# Mutations in a helical minibinder against a Hyphomicrobiales thioredoxin family protein

The starting design was a 68-residue minibinder that laid two helices against a mostly helical patch near the C-terminus of its target, a thioredoxin family protein from Hyphomicrobiales. All structures and outcomes described here were computed, and none was measured experimentally.

Target sequence: MPISRRIMMAGLFVWTAGLAFTPLLDWRSPNSGFVTRPDRGKLTVVYVGADDCAPCIRWRRERRPDFQRSVAFQRIEYHEIIAPKLLSALEDQYWPEPMRHMRSLIVKGGGGVPHWFLLRKGRVIVSAGGDSAWDRQVWPMIVMES

Starting design: MTFEEIKAEKDEFLRRSRELYNEAQRLQAASSAEAAAASEEFGQYFKNNFHIHERYERAKAEHDRRQQ

On binder helix 1, L14, R18 and Y21 gathered around target M144. R18 also hydrogen-bonded to that methionine's backbone, while Y21 packed against target M141 and hydrogen-bonded to Q137. On binder helix 2, F42 covered target P140 and M144, F46 covered P140 and V143, and F50 covered W139 and V143. Farther along, binder H53 rested on target V143, and binder E57 lay against target V71 and formed a salt bridge with R75.

## S17K and F50L

The first mutant, combining S17K and F50L, was predicted to bind far worse than the starting design. Binder S17 had only grazed target M144, whereas F50 had packed against W139 and V143. The mutant could not be placed reliably, so neither the added charge nor the missing ring could be singled out. It was not kept.

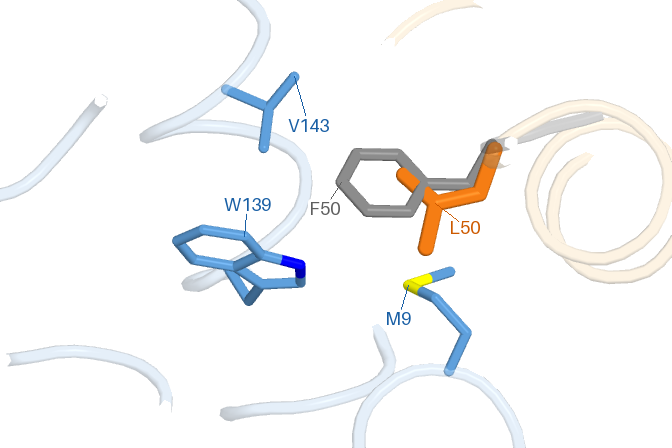
F50L laid onto the earlier pose near target M9, W139 and V143, with the old side chain in gray, the new one in orange and target residues in blue. Throughout, dashed lines are the polar contacts of just the one model drawn; only those that persist from model to model count as bonds in the text.

## F50Q

With F50Q, predicted binding was essentially unchanged. The pose shifted, and the binder glutamine hydrogen-bonded to target W139 instead of packing against W139 and V143. The polar contact may have offset the lost hydrophobic one. The starting design remained the best design so far.

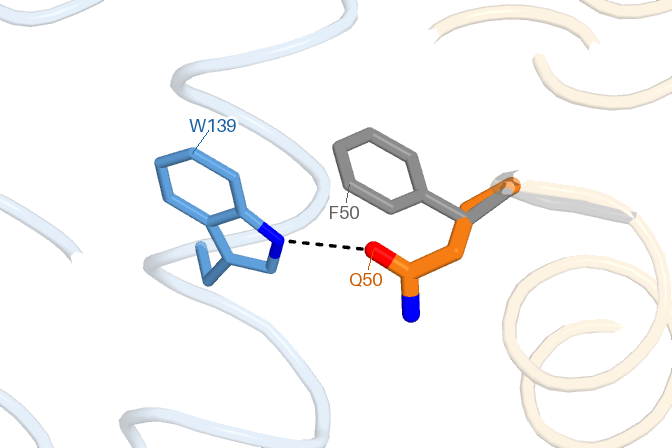
F50Q beside target W139, with the old binder laid onto the new pose.

## G43Y

The G43Y mutant was predicted to bind far more tightly. Glycine at this helix 2 position had made only marginal contact with target F13, but in a shifted pose the tyrosine packed against target D135 and R136. Its ring probably covered surface that glycine left open, and replacing glycine may also have steadied the helix. This mutant became the best design so far.

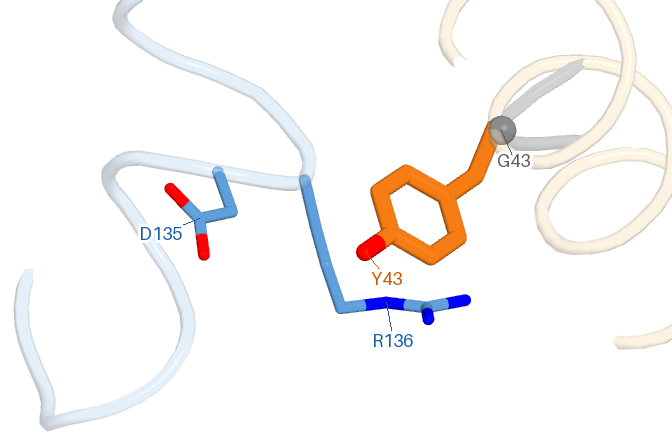
G43Y with target D135 and R136, the old binder overlaid on the new pose.

## Y21F and F42L

Together, Y21F and F42L were predicted to bind more weakly than the G43Y design, and both were dropped. The pose moved. Binder F21 still packed against target M141 and M144 but, lacking a hydroxyl, lost the hydrogen bond to Q137. Binder L42 gave up the phenylalanine's contacts with target P140 and M144 and merely brushed R136. Either loss could have contributed.

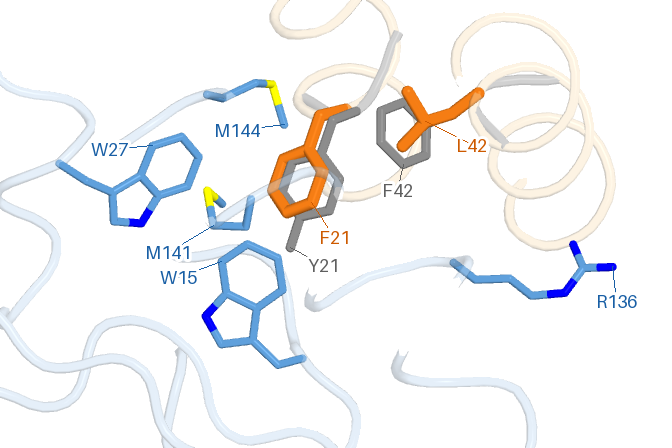
Y21F and F42L near target R136, M141 and M144, with the old binder laid onto the new pose.

## F46I

F46I was predicted to destabilize the complex severely and was discarded. Binder F46 had lain across target P140 and V143, and with isoleucine no dependable pose emerged. Isoleucine is also hydrophobic, which suggested that the reach and flat face of the ring mattered here.

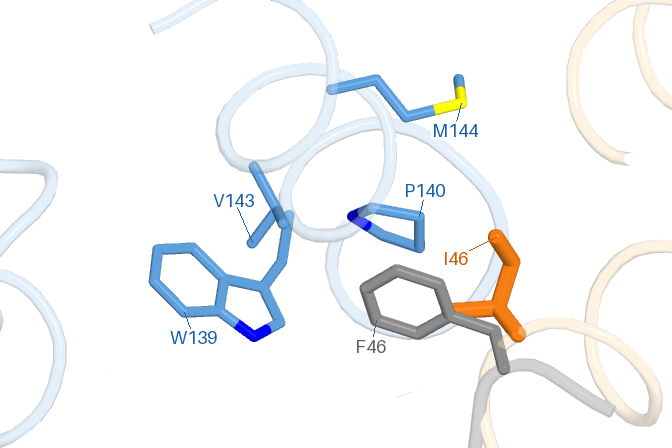
F46I with target W139, P140, V143 and M144.

## F46Q and K60R

A mutant carrying F46Q and K60R was predicted to bind much worse than the best design so far and was rejected. Its placement on the target was uncertain. Binder K60 had made no lasting contact, so replacing the ring over target P140 and V143 with a polar amide was the likelier cause, though it was not isolated.

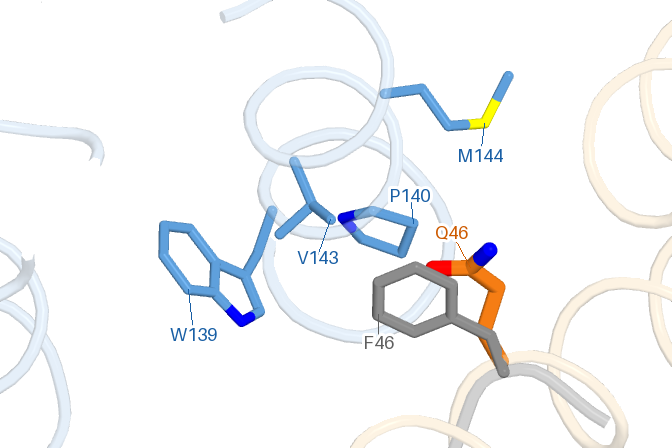
F46Q beside target W139, P140, V143 and M144.

## Y21P and S39N

Pairing Y21P with S39N was predicted to weaken binding greatly, and neither was retained. The binder adopted a different pose, in which P21 only skimmed target I3 and the tyrosine's contacts with Q137, M141 and M144 were gone. Binder N39, like the serine, hardly reached target R136. Proline lacks a backbone amide hydrogen and may have distorted helix 1 as well as removing the ring.

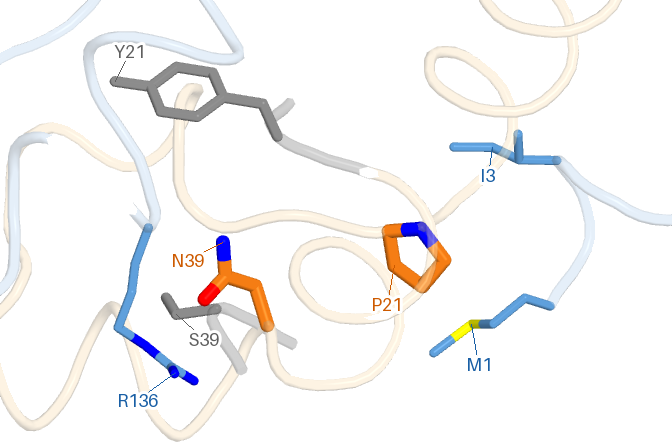
Y21P and S39N with target M1, I3 and R136, the old binder overlaid on the new pose.

## L14K and Q44N

The mutant with L14K and Q44N was predicted to bind worse, leaving G43Y as the best design so far. Binder L14 had packed against target M144, while the lysine, in a shifted pose, hydrogen-bonded to the backbone of V143. Binder position 44 made no steady contact in either form. The new bond may have been a poor substitute for nonpolar packing, although asparagine's low helix propensity could also have played a part.

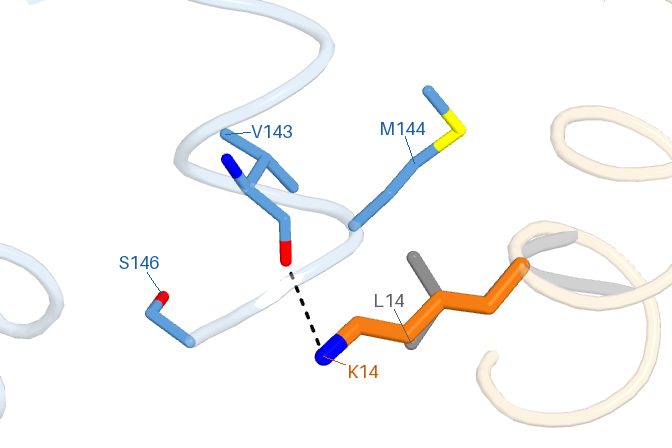
L14K near target V143, M144 and S146, with the old binder laid onto the new pose.

## Y21L and F50L

Y21L and F50L were together predicted to destabilize the complex and were not carried forward. Binder L21 lost the hydrogen bond to target Q137 and scarcely met M141 and M144. Binder L50 kept target V143 but lost W139. As the pose shifted, binder F46 gained contact with target M144, apparently too little to make up for the two smaller side chains.

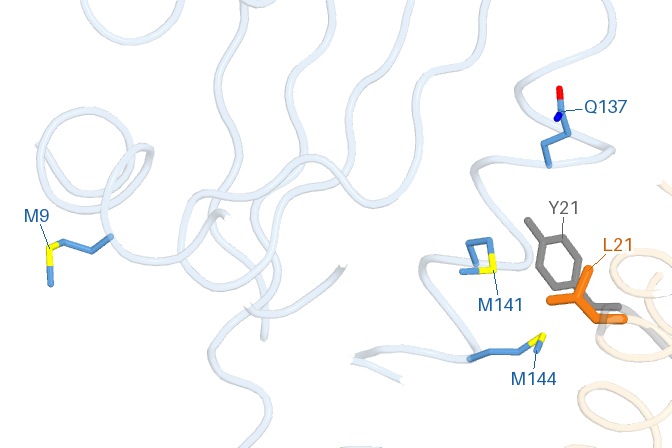
Y21L with target M9, Q137, M141 and M144.

## H53Q

H53Q was predicted to bind about as well as the best design so far and was not adopted. The binder glutamine packed against target V143 as histidine had, suggesting that this contact did not need a ring. The pose shifted and binder E57 lost its salt bridge with target R75, with no evident net cost.

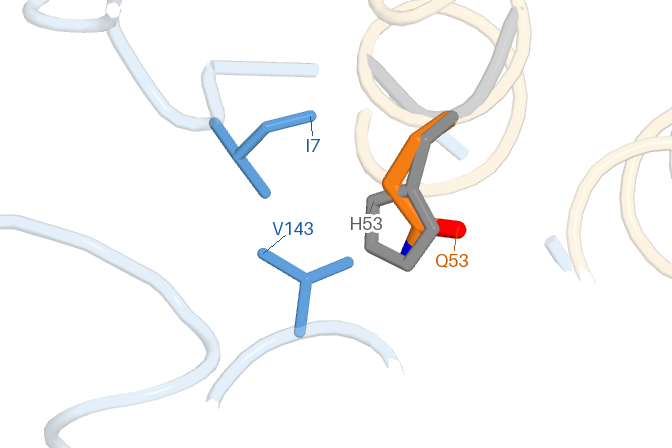
H53Q beside target I7 and V143, the old binder overlaid on the new pose.

## E34G and H53Q

When E34G accompanied H53Q, the mutant was predicted to bind better. Binder Q53 again rested on target V143, the pose shifted, and the salt bridge between binder E57 and target R75 was again lost. Since H53Q alone had been neutral, the gain appeared to come from E34G or the combination. The contacts did not explain it, because binder position 34, on helix 2, had no steady partner before or after. Both mutations joined G43Y in the best design so far.

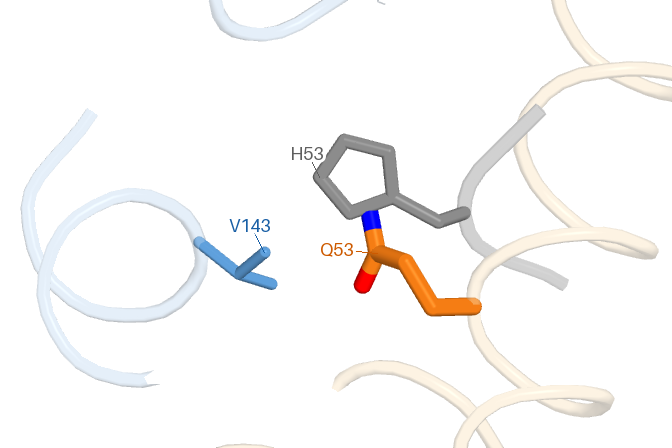
H53Q next to target V143.

## Q25L and F46M

The combination of Q25L and F46M was predicted to bind far more weakly than that design, and it was set aside. Binder Q25 had only grazed target Q137, while F46 had packed against P140 and V143. No reliable pose was found. This matched the other substitutions at position 46 and suggested that flexible methionine could not replace the ring, although Q25L may have contributed.

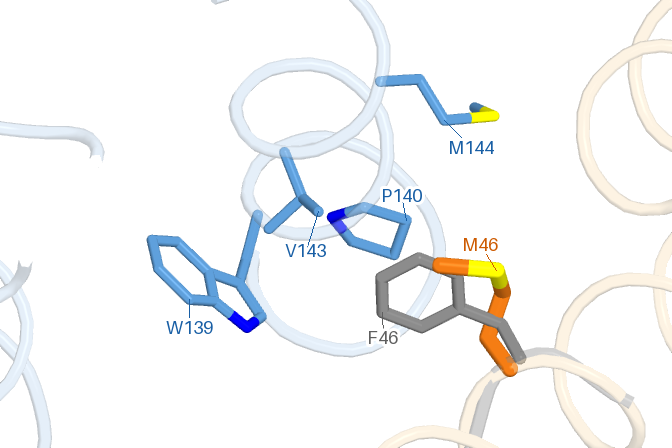
F46M laid onto the earlier pose near target W139, P140, V143 and M144.

## N22S

N22S made no appreciable difference to predicted binding and was not kept. The pose shifted, but neither asparagine nor serine at this helix 1 position held a steady contact with the target, so there was probably little to gain or lose.

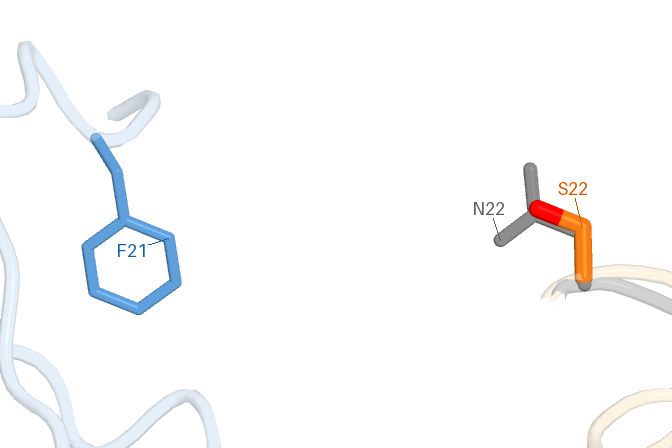
N22S near the target's F21.

## S17D and Q28Y

Introducing S17D and Q28Y was predicted to destabilize the complex greatly, and the best design so far stood. Binder S17 had by then been packing against target M144, whereas Q28 had no regular partner. The mutant gave no trustworthy pose. As with S17K, a charge beside the methionine may have been unfavorable, but neither mutation at position 17 was tested alone.

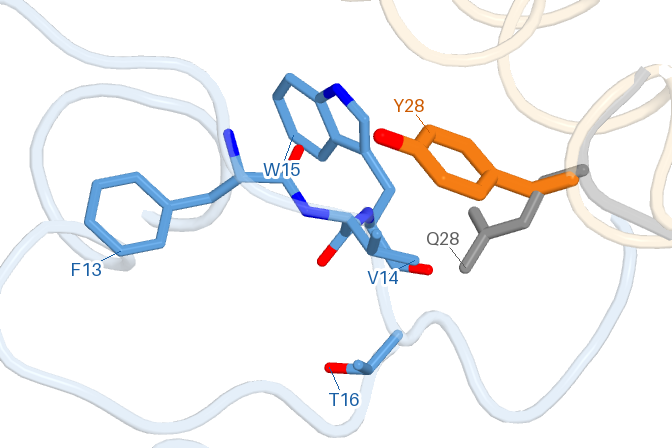
Q28Y laid onto the earlier pose beside target F13, V14, W15 and T16.

## F50Q

Tested on the design carrying E34G, G43Y and H53Q, F50Q was predicted to bind about equally well and was not adopted. The pose shifted, and the binder again exchanged packing on target W139 and V143 for a hydrogen bond to W139. The trade thus appeared even in both backgrounds.

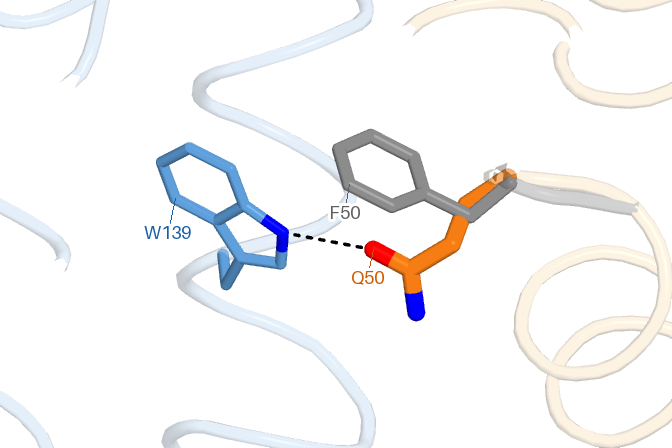
F50Q with target W139, the old binder overlaid on the new pose.

## E40G and Y43W

The mutant bearing E40G and Y43W was predicted to bind much worse and was discarded. Binder E40 had formed a salt bridge with target R136, which glycine could not make. In the shifted pose, binder W43 still packed against R136 but lost the tyrosine's contact with D135. The missing charge pair, a more flexible helix or the bulkier ring could each have been responsible.

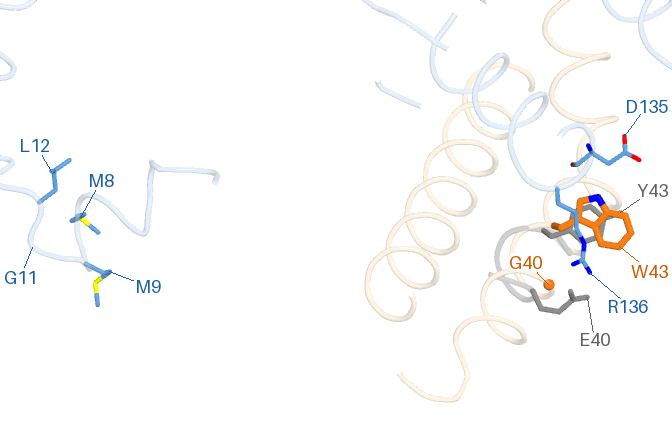
Y43W and E40G with target residues including M8, M9, D135 and R136.

## F42I

F42I was predicted to bind far more weakly, so phenylalanine stayed. Binder F42 had packed against target P140 and M144, but the pose shifted and isoleucine made no steady contact. Leucine had lost the same contacts earlier, which suggested that branched aliphatic side chains could not span the gap the ring filled.

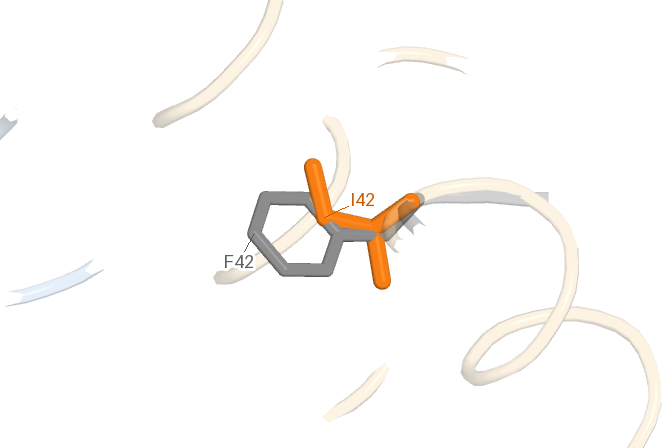
F42I with the old binder laid onto the new pose and no target residue close enough to be drawn.

## S39A

With S39A, predicted binding stayed about the same, and the mutation was not retained. The pose shifted, and binder position 39 lost its faint contact with target R136. That contact had probably contributed little.

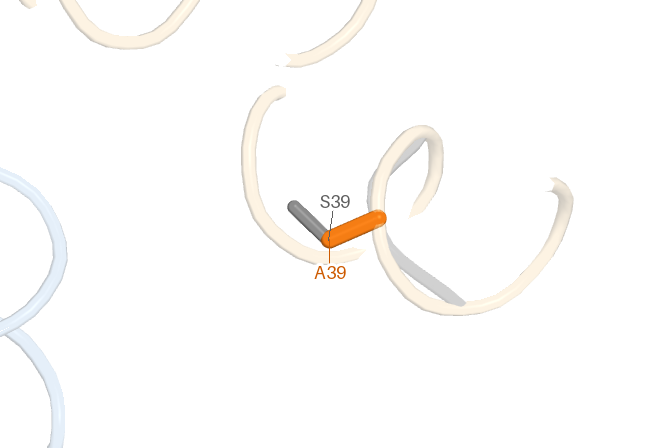
S39A with the old binder overlaid on the new pose and no target residue near enough to appear.

## The final design

The best design overall carried E34G, G43Y and H53Q. It had a confidently modelled interface and was predicted to bind far better than the starting design.

Final design: MTFEEIKAEKDEFLRRSRELYNEAQRLQAASSAGAAAASEEFYQYFKNNFHIQERYERAKAEHDRRQQ

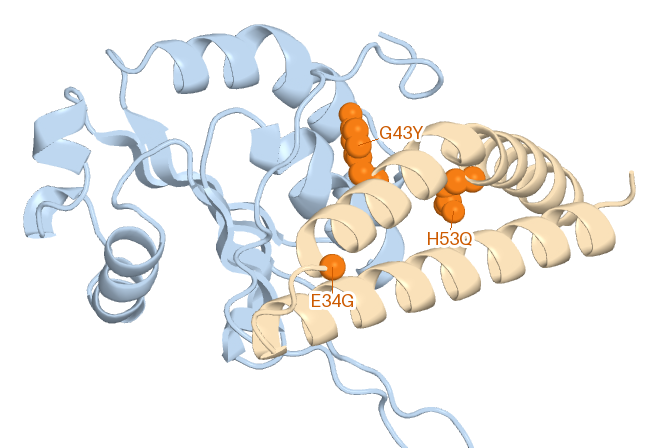
The whole final complex, with the target in pale blue, the binder in pale orange and side chains that differ from the start as orange spheres.

## What this target wants from a binder

The predictions favored aromatic coverage of the hydrophobic patch formed by target P140, V143 and M144. Binder F42 and F46 had the clearest support, since isoleucine alone at either position caused a large predicted loss, and every other replacement also fared poorly. The largest gain came from tyrosine in place of glycine at binder position 43, against target D135 and R136. Nearby, binder E40 paired with R136, and the mutant that changed both 40 and 43 did badly.

On binder helix 1, the predictions favored Y21, with its ring against target M141 and M144 and its hydroxyl available to Q137, along with nonpolar L14 and small, uncharged S17 beside M144. This evidence came from double mutants and was less certain. Binder R18 also engaged M144 but was never varied.

Other binder positions were more tolerant. Position 50 accepted phenylalanine or glutamine, both of which engaged target W139, while leucine appeared only in mutants predicted to bind worse. Position 53 accepted histidine or glutamine, serine at 22 and alanine at 39 were neutral, and the salt bridge to target R75 seemed dispensable. Glycine at 34 was favored alongside Q53 for reasons that remained unclear.

The predictions argued most strongly against removing the rings at binder positions 42 and 46, and more tentatively against charges at 14 or 17, proline in helix 1, or disturbing the contacts with target R136.